# Fitting an antibody to a PqqD family protein

How does an antibody grip a surface where charged side chains, aromatic rings and exposed backbone lie side by side? Each polar group it buries gives up water and needs a partner in return, while the nonpolar parts need a close fit. That was the problem posed by our target, a PqqD family protein from Alphaproteobacteria, at a site spanning strand, helix and loop. Every structure and binding outcome here was a prediction, with no experimental measurement behind it.

The target sequence: MRGYTMDRFDPATLIASDPEVVGCTLGDGSALLNLRTNIYYSLNEVGSFVWNAVGEPVPFAHLVERVCTQFGAPAEVVESDLTHLVRKLDAAGLVQCTLQ

The starting antibody Fv: VH: QITLKESGPTLVKPTQTLTLTCTVSGFSSPDDYDHWIRQPPGKALEWLGVIEDDTLTAYNAAFMSRLTITKDNSKNQVVLTMNNMDPVDTATYYCARSPGGDNYLPYWGQGTLVTVSS VL: DIQMTQSPSSLSASVGDRVTITCKASQDISNYLAWYQQKPGKAPKLLIYDASNLHTGVPDRFSGSGYGTDFTFTISSLQPEDIATYFCQQDLEYPLTFGQGTKLEIK

This is the structural model for those sequences.
Amino acid sequence: MRGYTMDRFDPATLIASDPEVVGCTLGDGSALLNLRTNIYYSLNEVGSFVWNAVGEPVPFAHLVERVCTQFGAPAEVVESDLTHLVRKLDAAGLVQCTLQ
Amino acid sequence: QITLKESGPTLVKPTQTLTLTCTVSGFSSPDDYDHWIRQPPGKALEWLGVIEDDTLTAYNAAFMSRLTITKDNSKNQVVLTMNNMDPVDTATYYCARSPGGDNYLPYWGQGTLVTVSS
Amino acid sequence: DIQMTQSPSSLSASVGDRVTITCKASQDISNYLAWYQQKPGKAPKLLIYDASNLHTGVPDRFSGSGYGTDFTFTISSLQPEDIATYFCQQDLEYPLTFGQGTKLEIK
């Protein structure tokens, strides 16, 4: 988990769940197991929404918009919070981030 | 100055669920990580898990799904829930805090001894 | 999981002695190693992070060195207040893992 960056994403960066991560619904959130590292994680309601949204590749800008709509939050706050979350998911090997 | 204090029951019966609360006082960074760590009597420290923010939590696989760590930022509290307690879970339980991005632990609570006995 | 093995398990020394404790990781952890002091009934206290950096307020008689798998912790001149158990910890990856400890006593 050490060494991840908080650099902003290019709006067109595609975010997608990693195929070696298995997930299931747990209450209002999700439980994830990274099969490569054998570490398990839990996500709260917001994190679970993001995880489900990246089941197929989605541009970062579209992910921001979907979170804004779902939770009724200002775009600038959502962009910042989502950058933080996606960088942590990427550092944990849970998602893949690819610039088009 | 950041201080951490664990609170909760000190005696739990086998099969019961343990709930411990870590109350954080003083200035803290929103980027800090909150860990739960235990120490069985006379044994090494054992990392249980970490909540990196209120959206993402990681757990030691040795405990399977027995653990839940949650955070209530409005109360500055981090809560450990541990299901199906057994006498081997008797230990001193600590909360600890690391700077974001680092996993060395400059801040520890005083610890609370939890005894699991019939 | 990365296993941390300390030696010796216990050590007895006189005030003023140089004390050395070693810690070995089961795989390469670069410099992601911390050292802690723990007195009976108390929480661990961070002494050294990143193998060799003194934490704020820690006396300079404490030092650490190493890289990769082999690490050394040294007290240059033992003081009476240094009676404690000392632990290493790798902080490279989860699960965080700790050495079994070295109990230090004064003769």
């Amino acid at each position: 988990m050490r060494g991840y960056t908080m650099d902003r994403f290019d709006p067109a960066t595609l975010i997608a769940s990693d195929p070696e991560v298995v997930g299931c619904t747990l209450g209002d959130g999700s439980a994830l197991l990274n099969l490569r590292t054998n570490i398990y994680y839990s996500l709260n309601e917001v994190g679970s929404f993001v995880w489900n949204a990246v089941g197929e590749p989605v541009p970062f800008a579209h992910l921001v918009e979907r979170v804004c709509t779902q939770f009724g939050a200002p775009a600038e706050v959502v962009e910042s919070d989502l950058t933080h979350l996606v960088r942590k998911l990427d550092a944990a090997g849970l998602v893949q981030c690819t610039l088009q | 100055q950041i201080t951490l204090k664990e609170s909760g029951p000190t005696l739990v019966k086998p099969t019961q669920t343990l709930t411990l609360t870590c109350t954080v006082s003083g200035f803290s960074s929103p980027d800090d990580y909150d860990h739960w760590i235990r120490q069985p009597p006379g044994k090494a420290l054992e990392w249980l898990g970490v909540i990196e923010d209120d959206t993402l939590t990681a757990y030691n696989a040795a405990f399977m799904s027995r653990l839940t760590i949650t955070k209530d930022n409005s109360k500055n509290q981090v809560v450990l829930t541990m299901n199906n307690m057994d006498p081997v879970d008797t230990a001193t339980y600590y909360c600890a805090r690391s700077p974001g991005g680092d996993n060395y632990l400059p801040y520890w609570g005083q610890g609370t001894l939890v005894t699991v006995s019939s | 999981d990365i296993q941390m093995t300390q030696s010796p398990s216990s050590l007895s020394a006189s005030v003023g002695d140089r004390v050395t404790i070693t810690c070995k990781a089961s795989q390469d952890i670069s410099n992601y190693l911390a050292w802690y002091q723990q007195k009976p009934g108390k929480a661990p206290k961070l002494l050294i992070y990143d193998a060799s950096n003194l934490h704020t307020g820690v006396p300079d008689r404490f030092s650490g060195s190493g890289y990769g798998t082999d690490f050394t912790f040294t007290i240059s001149s033992l003081q009476p207040e240094d009676i404690a158990t000392y632990f290493c910890q790798q902080d490279l990856e989860y699960p965080l893992t700790f050495g079994q400890g070295t109990k230090l006593e004064i003769k």

Numbering runs sequentially along each chain and follows no antibody scheme. I will label antibody residues heavy-chain or light-chain; the others belong to the target.

At the start, heavy-chain CDR-H2 made backbone hydrogen bonds along the target from Tyr40 to Asn44, while acidic antibody side chains met the target's Arg2 and Lys88. Each variant was built on, and compared with, the best design so far, which I will call the parent sequence.

## 1. Light-chain leucine 92 to aspartate

The first variant changed light-chain leucine 92 to aspartate in CDR-L3, where the leucine only grazed the target's Met1 and Arg2. When it came to this mutation, predicted binding stayed about where it was, and the parent sequence was kept. The aspartate remained just as peripheral, probably too distant to profit from the arginine's charge.

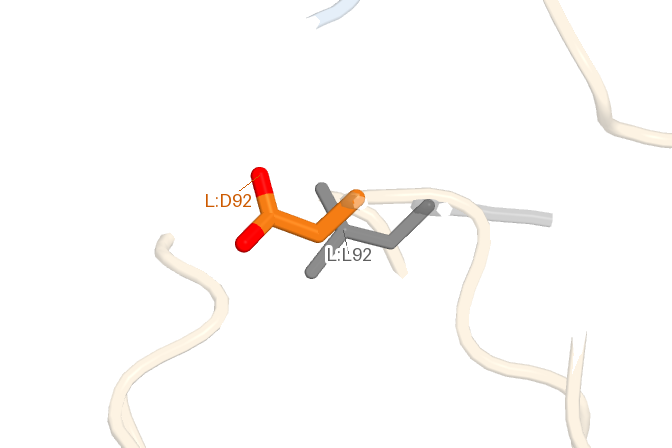
Light-chain leucine 92 to aspartate, with the old side chain gray and the new one orange; target residues, blue in close-ups, are too distant to appear here. Dashes in these pictures mark polar contacts in a single prediction; the text follows the consensus of the predictions, so the two can differ.

## 2. Heavy-chain tyrosine 33 to phenylalanine, light-chain leucine 92 to tyrosine

Heavy-chain Tyr33, in CDR-H1, hydrogen-bonded to Tyr4 and rested against Lys88, while light-chain Leu92 sat at the fringe. With phenylalanine and tyrosine in their respective places, the variant came out behind the parent sequence in the prediction and was dropped. No reliable bound structure emerged, so I cannot say whether the missing hydroxyl or the added light-chain bulk was responsible.

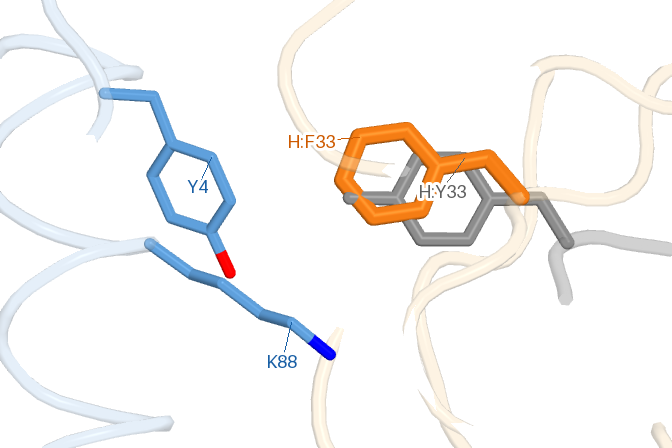
Heavy-chain tyrosine 33 to phenylalanine, beside target Tyr4 and Lys88.

## 3. Heavy-chain threonine 55 to glycine and leucine 56 to isoleucine

In CDR-H2, heavy-chain Thr55 paired its backbone with Asn44, and heavy-chain Leu56 nestled among Tyr41, Leu43 and Lys88. For the change to glycine and isoleucine, the computed binding verdict was neutral, so the parent sequence stood.

The glycine lost the backbone bond, and the isoleucine lay against Leu43 and Leu85. Heavy-chain Glu52 and Asp54 exchanged backbone hydrogen bonds for salt bridges to Lys88. Gains and losses may have roughly cancelled.

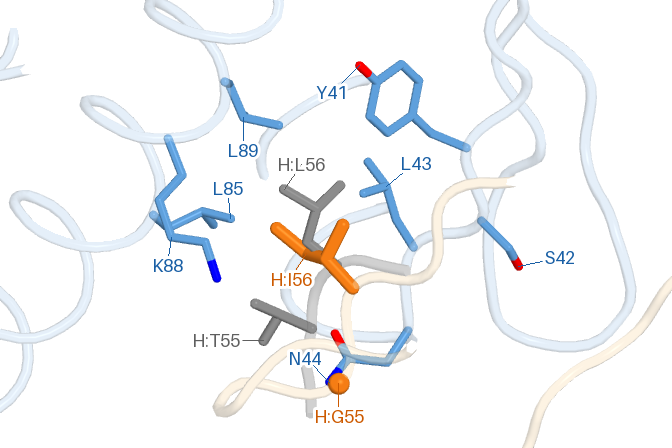
Heavy-chain threonine 55 to glycine and leucine 56 to isoleucine, with target Tyr41 through Asn44, Leu85, Lys88 and Leu89.

## 4. Light-chain tyrosine 32 to arginine

Light-chain Tyr32, in CDR-L1, leaned on the target's Arg2. Once arginine was in its place, predicted affinity was essentially unchanged, and the mutation was not retained. The new side chain still touched Arg2, bringing like charges together. Heavy-chain Asp102 and Tyr104 also closed in on Arg2, which perhaps offset the repulsion.

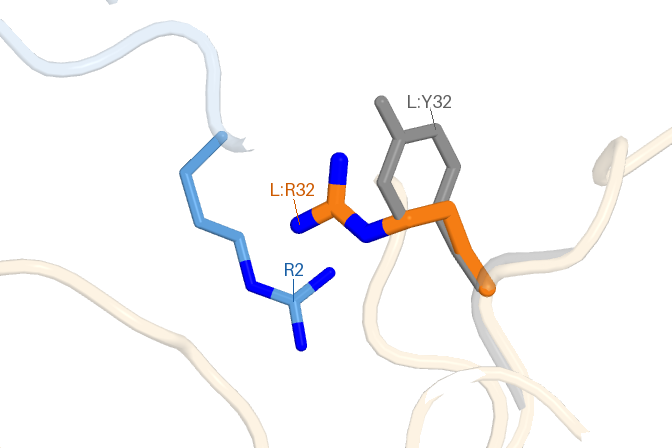
Light-chain tyrosine 32 to arginine near target Arg2, with the old antibody laid onto the new pose.

## 5. Heavy-chain glutamate 52 to lysine, light-chain tyrosine 94 to methionine

Heavy-chain Glu52, in CDR-H2, lay against Lys88 and shared a backbone hydrogen bond with it. Light-chain Tyr94, in CDR-L3, covered Met1 and Ile39. When it came to substituting lysine and methionine, modelled binding got far worse, and both were discarded.

The complex could not be placed with confidence. A positive charge beside Lys88 was a plausible liability, but so was losing the aromatic ring, and this variant did not separate them.

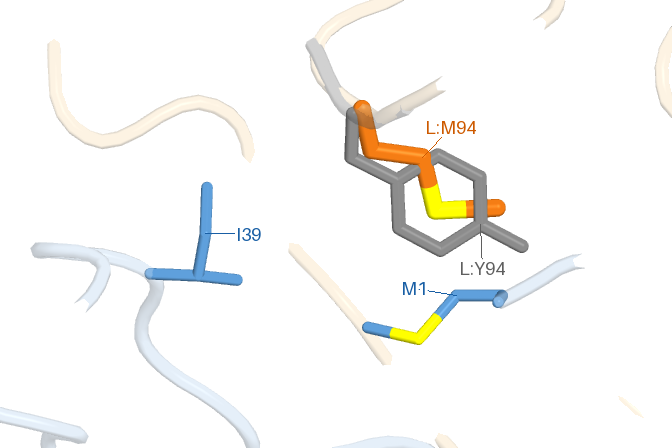
Light-chain tyrosine 94 to methionine near target Met1 and Ile39, with the variant laid onto the earlier design's pose.

## 6. Heavy-chain tyrosine 59 to valine, light-chain aspartate 50 to glutamate

Heavy-chain Tyr59, in CDR-H2, met Tyr40 through both backbone pairing and packing, and hydrogen-bonded to Ser42. Light-chain Asp50, in CDR-L2, formed a salt bridge with Arg2. With valine and glutamate there, the variant was predicted to fall behind the parent sequence and was set aside. Its contacts remained uncertain. Valine may have been too small to replace the ring, or the longer acid may have fitted Arg2 poorly.

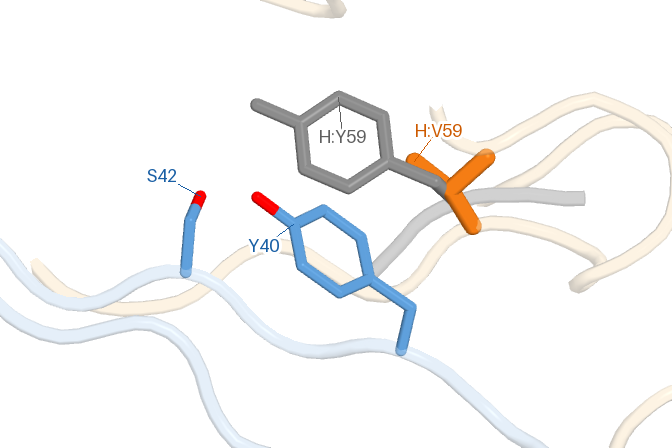
Heavy-chain tyrosine 59 to valine, with target Tyr40 and Ser42.

## 7. Heavy-chain aspartate 53 to tyrosine

Heavy-chain Asp53 supplied a salt bridge from CDR-H2 to Lys88. For tyrosine at this position, the predicted binding verdict was unfavorable, and aspartate stayed. There was no trustworthy structure to inspect, but this mutation came alone. The likely cost was the lost charge pairing, possibly compounded by the ring's bulk.

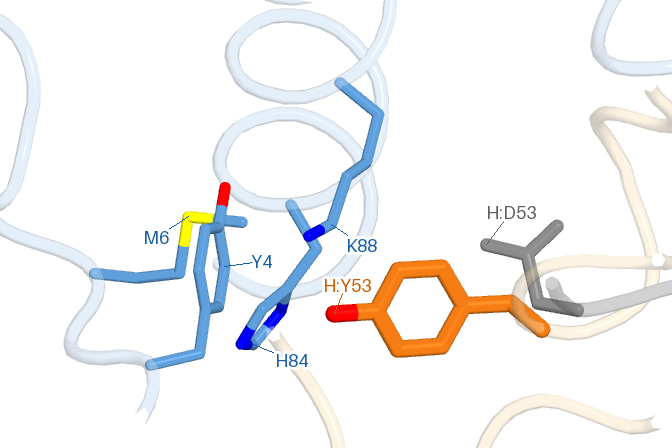
Heavy-chain aspartate 53 to tyrosine, with target Tyr4, Met6, His84 and Lys88.

## 8. Heavy-chain threonine 57 to valine

Heavy-chain Thr57, also in CDR-H2, bonded backbone to backbone with Ser42. Once valine was in the sequence, expected affinity was about the same, and the parent sequence remained. The bond survived, presumably because it needed no side-chain hydroxyl and valine has much the same branched shape as threonine.

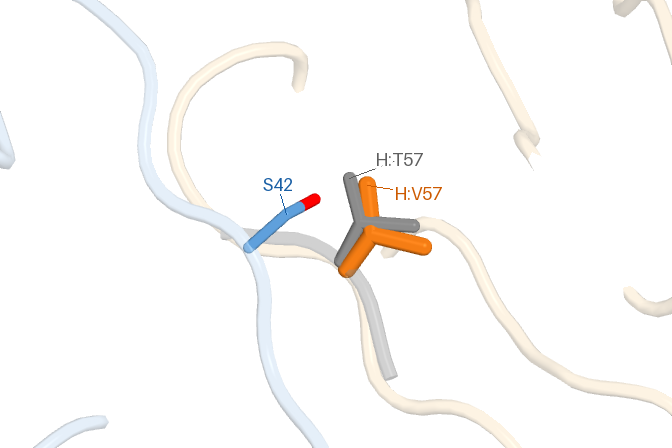
Heavy-chain threonine 57 to valine, beside target Ser42.

## 9. Heavy-chain glycine 100 to glutamate

Heavy-chain Gly100, in CDR-H3, had no consistent contact with the target. Now, when it came to glutamate here, predicted binding got better, and this variant became the parent sequence.

The glutamate only brushed Tyr4, Met6, His84 and Lys88, while heavy-chain Leu56 gained contact with Leu89. Such light contacts did not fully explain the result, though longer-range attraction to Lys88 may have helped.

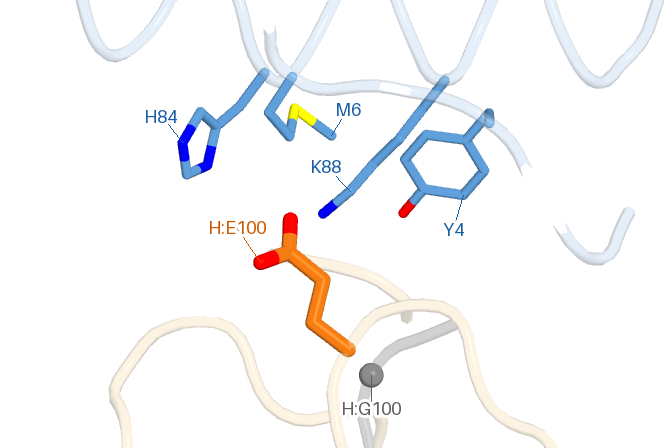
Heavy-chain glycine 100 to glutamate, with target Tyr4, Met6, His84 and Lys88.

## 10. Heavy-chain aspartate 31 to tryptophan and asparagine 103 to aspartate

In this parent sequence, heavy-chain Asp31 in CDR-H1 hydrogen-bonded to His84, and heavy-chain Asn103 in CDR-H3 scarcely reached Met1 and Arg2. With tryptophan and aspartate respectively, the variant came out ahead in the prediction, and both mutations were carried forward.

The tryptophan kept a hydrogen bond to His84 and lay against the helix at Asp81 and His84. The new aspartate hydrogen-bonded to the backbone of Met1, as did light-chain Tyr94. Broader helix coverage, better anchoring of the amino terminus, or both could have accounted for the gain.

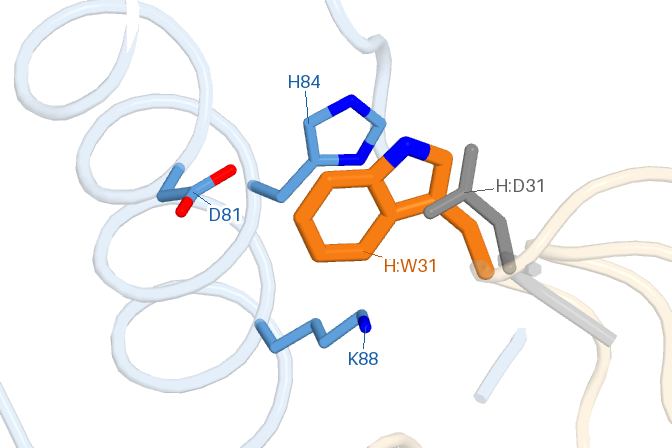
Heavy-chain aspartate 31 to tryptophan, with target Asp81, His84 and Lys88.

## 11. Heavy-chain aspartate 53 to leucine and glutamate 100 to serine

Heavy-chain Asp53 still bridged to Lys88, and heavy-chain Glu100 by now touched Met6 and hydrogen-bonded to His84. For their replacement by leucine and serine, the computed binding verdict was strongly unfavorable, and both acids were kept.

The leucine rested against His84 and Lys88, the serine hydrogen-bonded to Tyr4, and heavy-chain Trp31 lost contact with Asp81. Removing two negative charges near Lys88 probably hurt, consistent with variants 7 and 9, although each mutation's share was unknown.

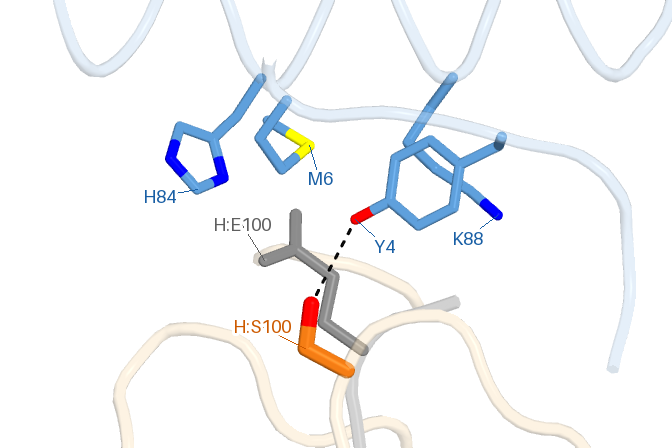
Heavy-chain glutamate 100 to serine, with target Tyr4, Met6, His84 and Lys88.

## 12. Light-chain leucine 92 to aspartate

This mutation returned in a background where light-chain Leu92 grazed only Arg2. Once aspartate was in the sequence, modelled affinity hardly moved, and the parent sequence stood. The acid formed no salt bridge, apparently still too far out on the rim.

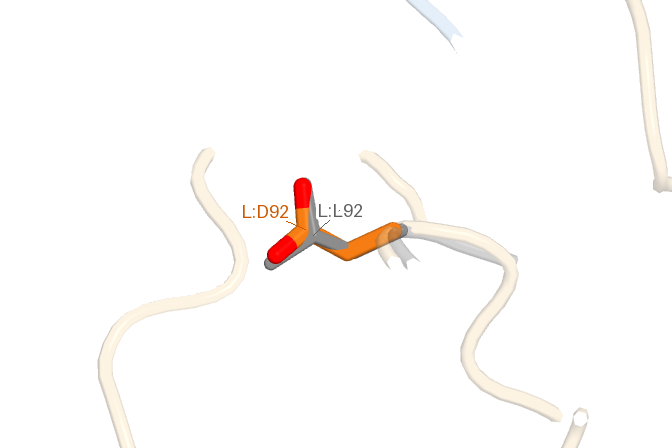
Light-chain leucine 92 to aspartate, with no target residue near enough to draw.

## 13. Heavy-chain alanine 58 to tryptophan

Heavy-chain Ala58 sat against Tyr41, between two CDR-H2 residues that paired with the target's backbone. When it came to tryptophan here, predicted binding got far worse, and the variant was rejected.

The indole touched Met1 and Lys88 as well as Tyr41, so the contacts alone did not explain the loss. My inference is that the large ring crowded a space suited to a methyl group.

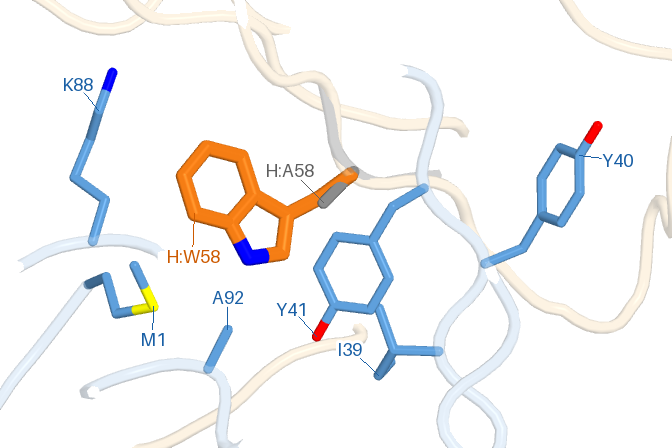
Heavy-chain alanine 58 to tryptophan, with target Met1, Ile39, Tyr40, Tyr41, Lys88 and Ala92.

## 14. Heavy-chain tyrosine 33 to aspartate

Heavy-chain Tyr33 still offered a hydrogen bond from CDR-H1 to Tyr4. With aspartate instead, the variant was computed to come out ahead of the parent sequence and replaced it.

The aspartate formed a salt bridge with Lys88. Heavy-chain Trp31 gained a backbone hydrogen bond to that lysine, and heavy-chain Glu52 reached Met1. Charge pairing probably outweighed the lost bond to Tyr4, a compensation that phenylalanine could not have offered in variant 2.

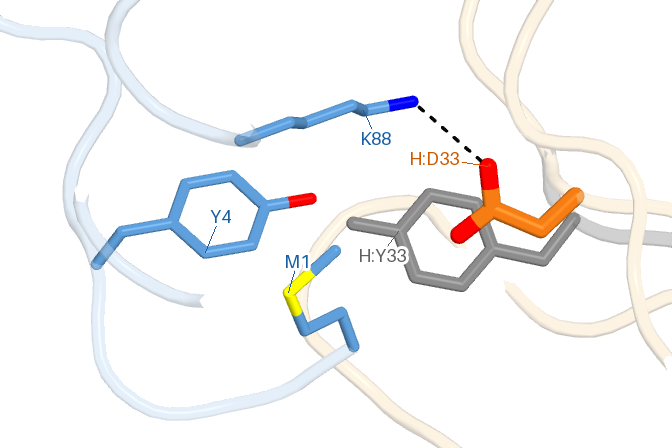
Heavy-chain tyrosine 33 to aspartate, with target Met1, Tyr4 and Lys88.

## 15. Light-chain leucine 92 to aspartate

Light-chain Leu92, still only skimming Arg2, was changed to aspartate in the updated parent sequence. The predicted binding verdict was neutral, and leucine stayed. The aspartate made the same glancing contact, suggesting that neither side chain contributed much.

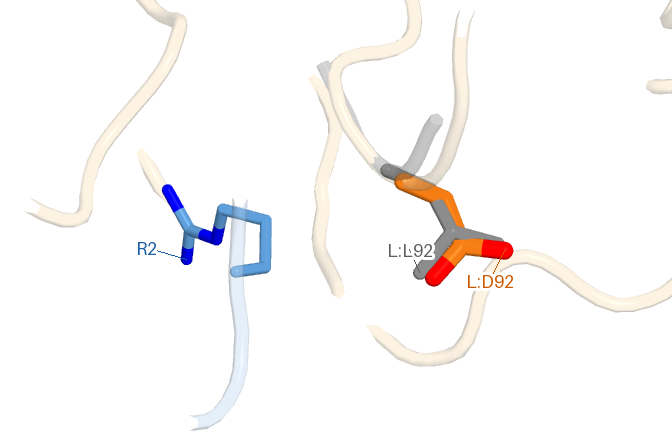
Light-chain leucine 92 to aspartate, beside target Arg2.

## What the predictions favored

The best design was variant 14, predicted to bind far better than the starting antibody. It carried four heavy-chain mutations: aspartate 31 to tryptophan, tyrosine 33 to aspartate, glycine 100 to glutamate and asparagine 103 to aspartate. Its interface was modelled with confidence.

Its sequence: VH: QITLKESGPTLVKPTQTLTLTCTVSGFSSPWDDDHWIRQPPGKALEWLGVIEDDTLTAYNAAFMSRLTITKDNSKNQVVLTMNNMDPVDTATYYCARSPEGDDYLPYWGQGTLVTVSS VL: DIQMTQSPSSLSASVGDRVTITCKASQDISNYLAWYQQKPGKAPKLLIYDASNLHTGVPDRFSGSGYGTDFTFTISSLQPEDIATYFCQQDLEYPLTFGQGTKLEIK

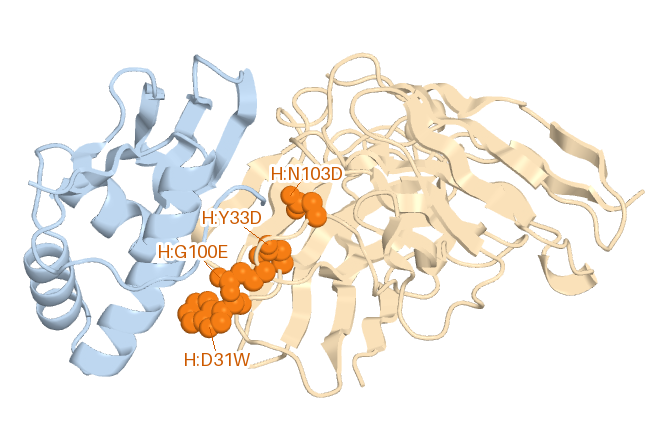
The whole final complex, with the target pale blue, the antibody pale orange and the side chains that differ from the start as orange spheres.

So what did this target want? Above all, the predictions favored acids around Lys88: aspartates at heavy-chain 33 and 53, and glutamate at heavy-chain 100. Arg2 sat in a second acidic cluster, made of heavy-chain Asp102 and light-chain Asp50 and Asp91. Heavy-chain Trp31 on the helix and heavy-chain Asp103 at the target's amino terminus were favored as a pair.

Along the target's strand, the predictions favored keeping the CDR-H2 backbone pairing, with an aliphatic side chain at heavy-chain 56 and a small one at heavy-chain 58. The tyrosines at heavy-chain 59 and light-chain 94 looked worth preserving, though each was replaced only alongside another mutation. What the predictions argued against was bulk at heavy-chain 58 and removing, or probably reversing, negative charge near Lys88.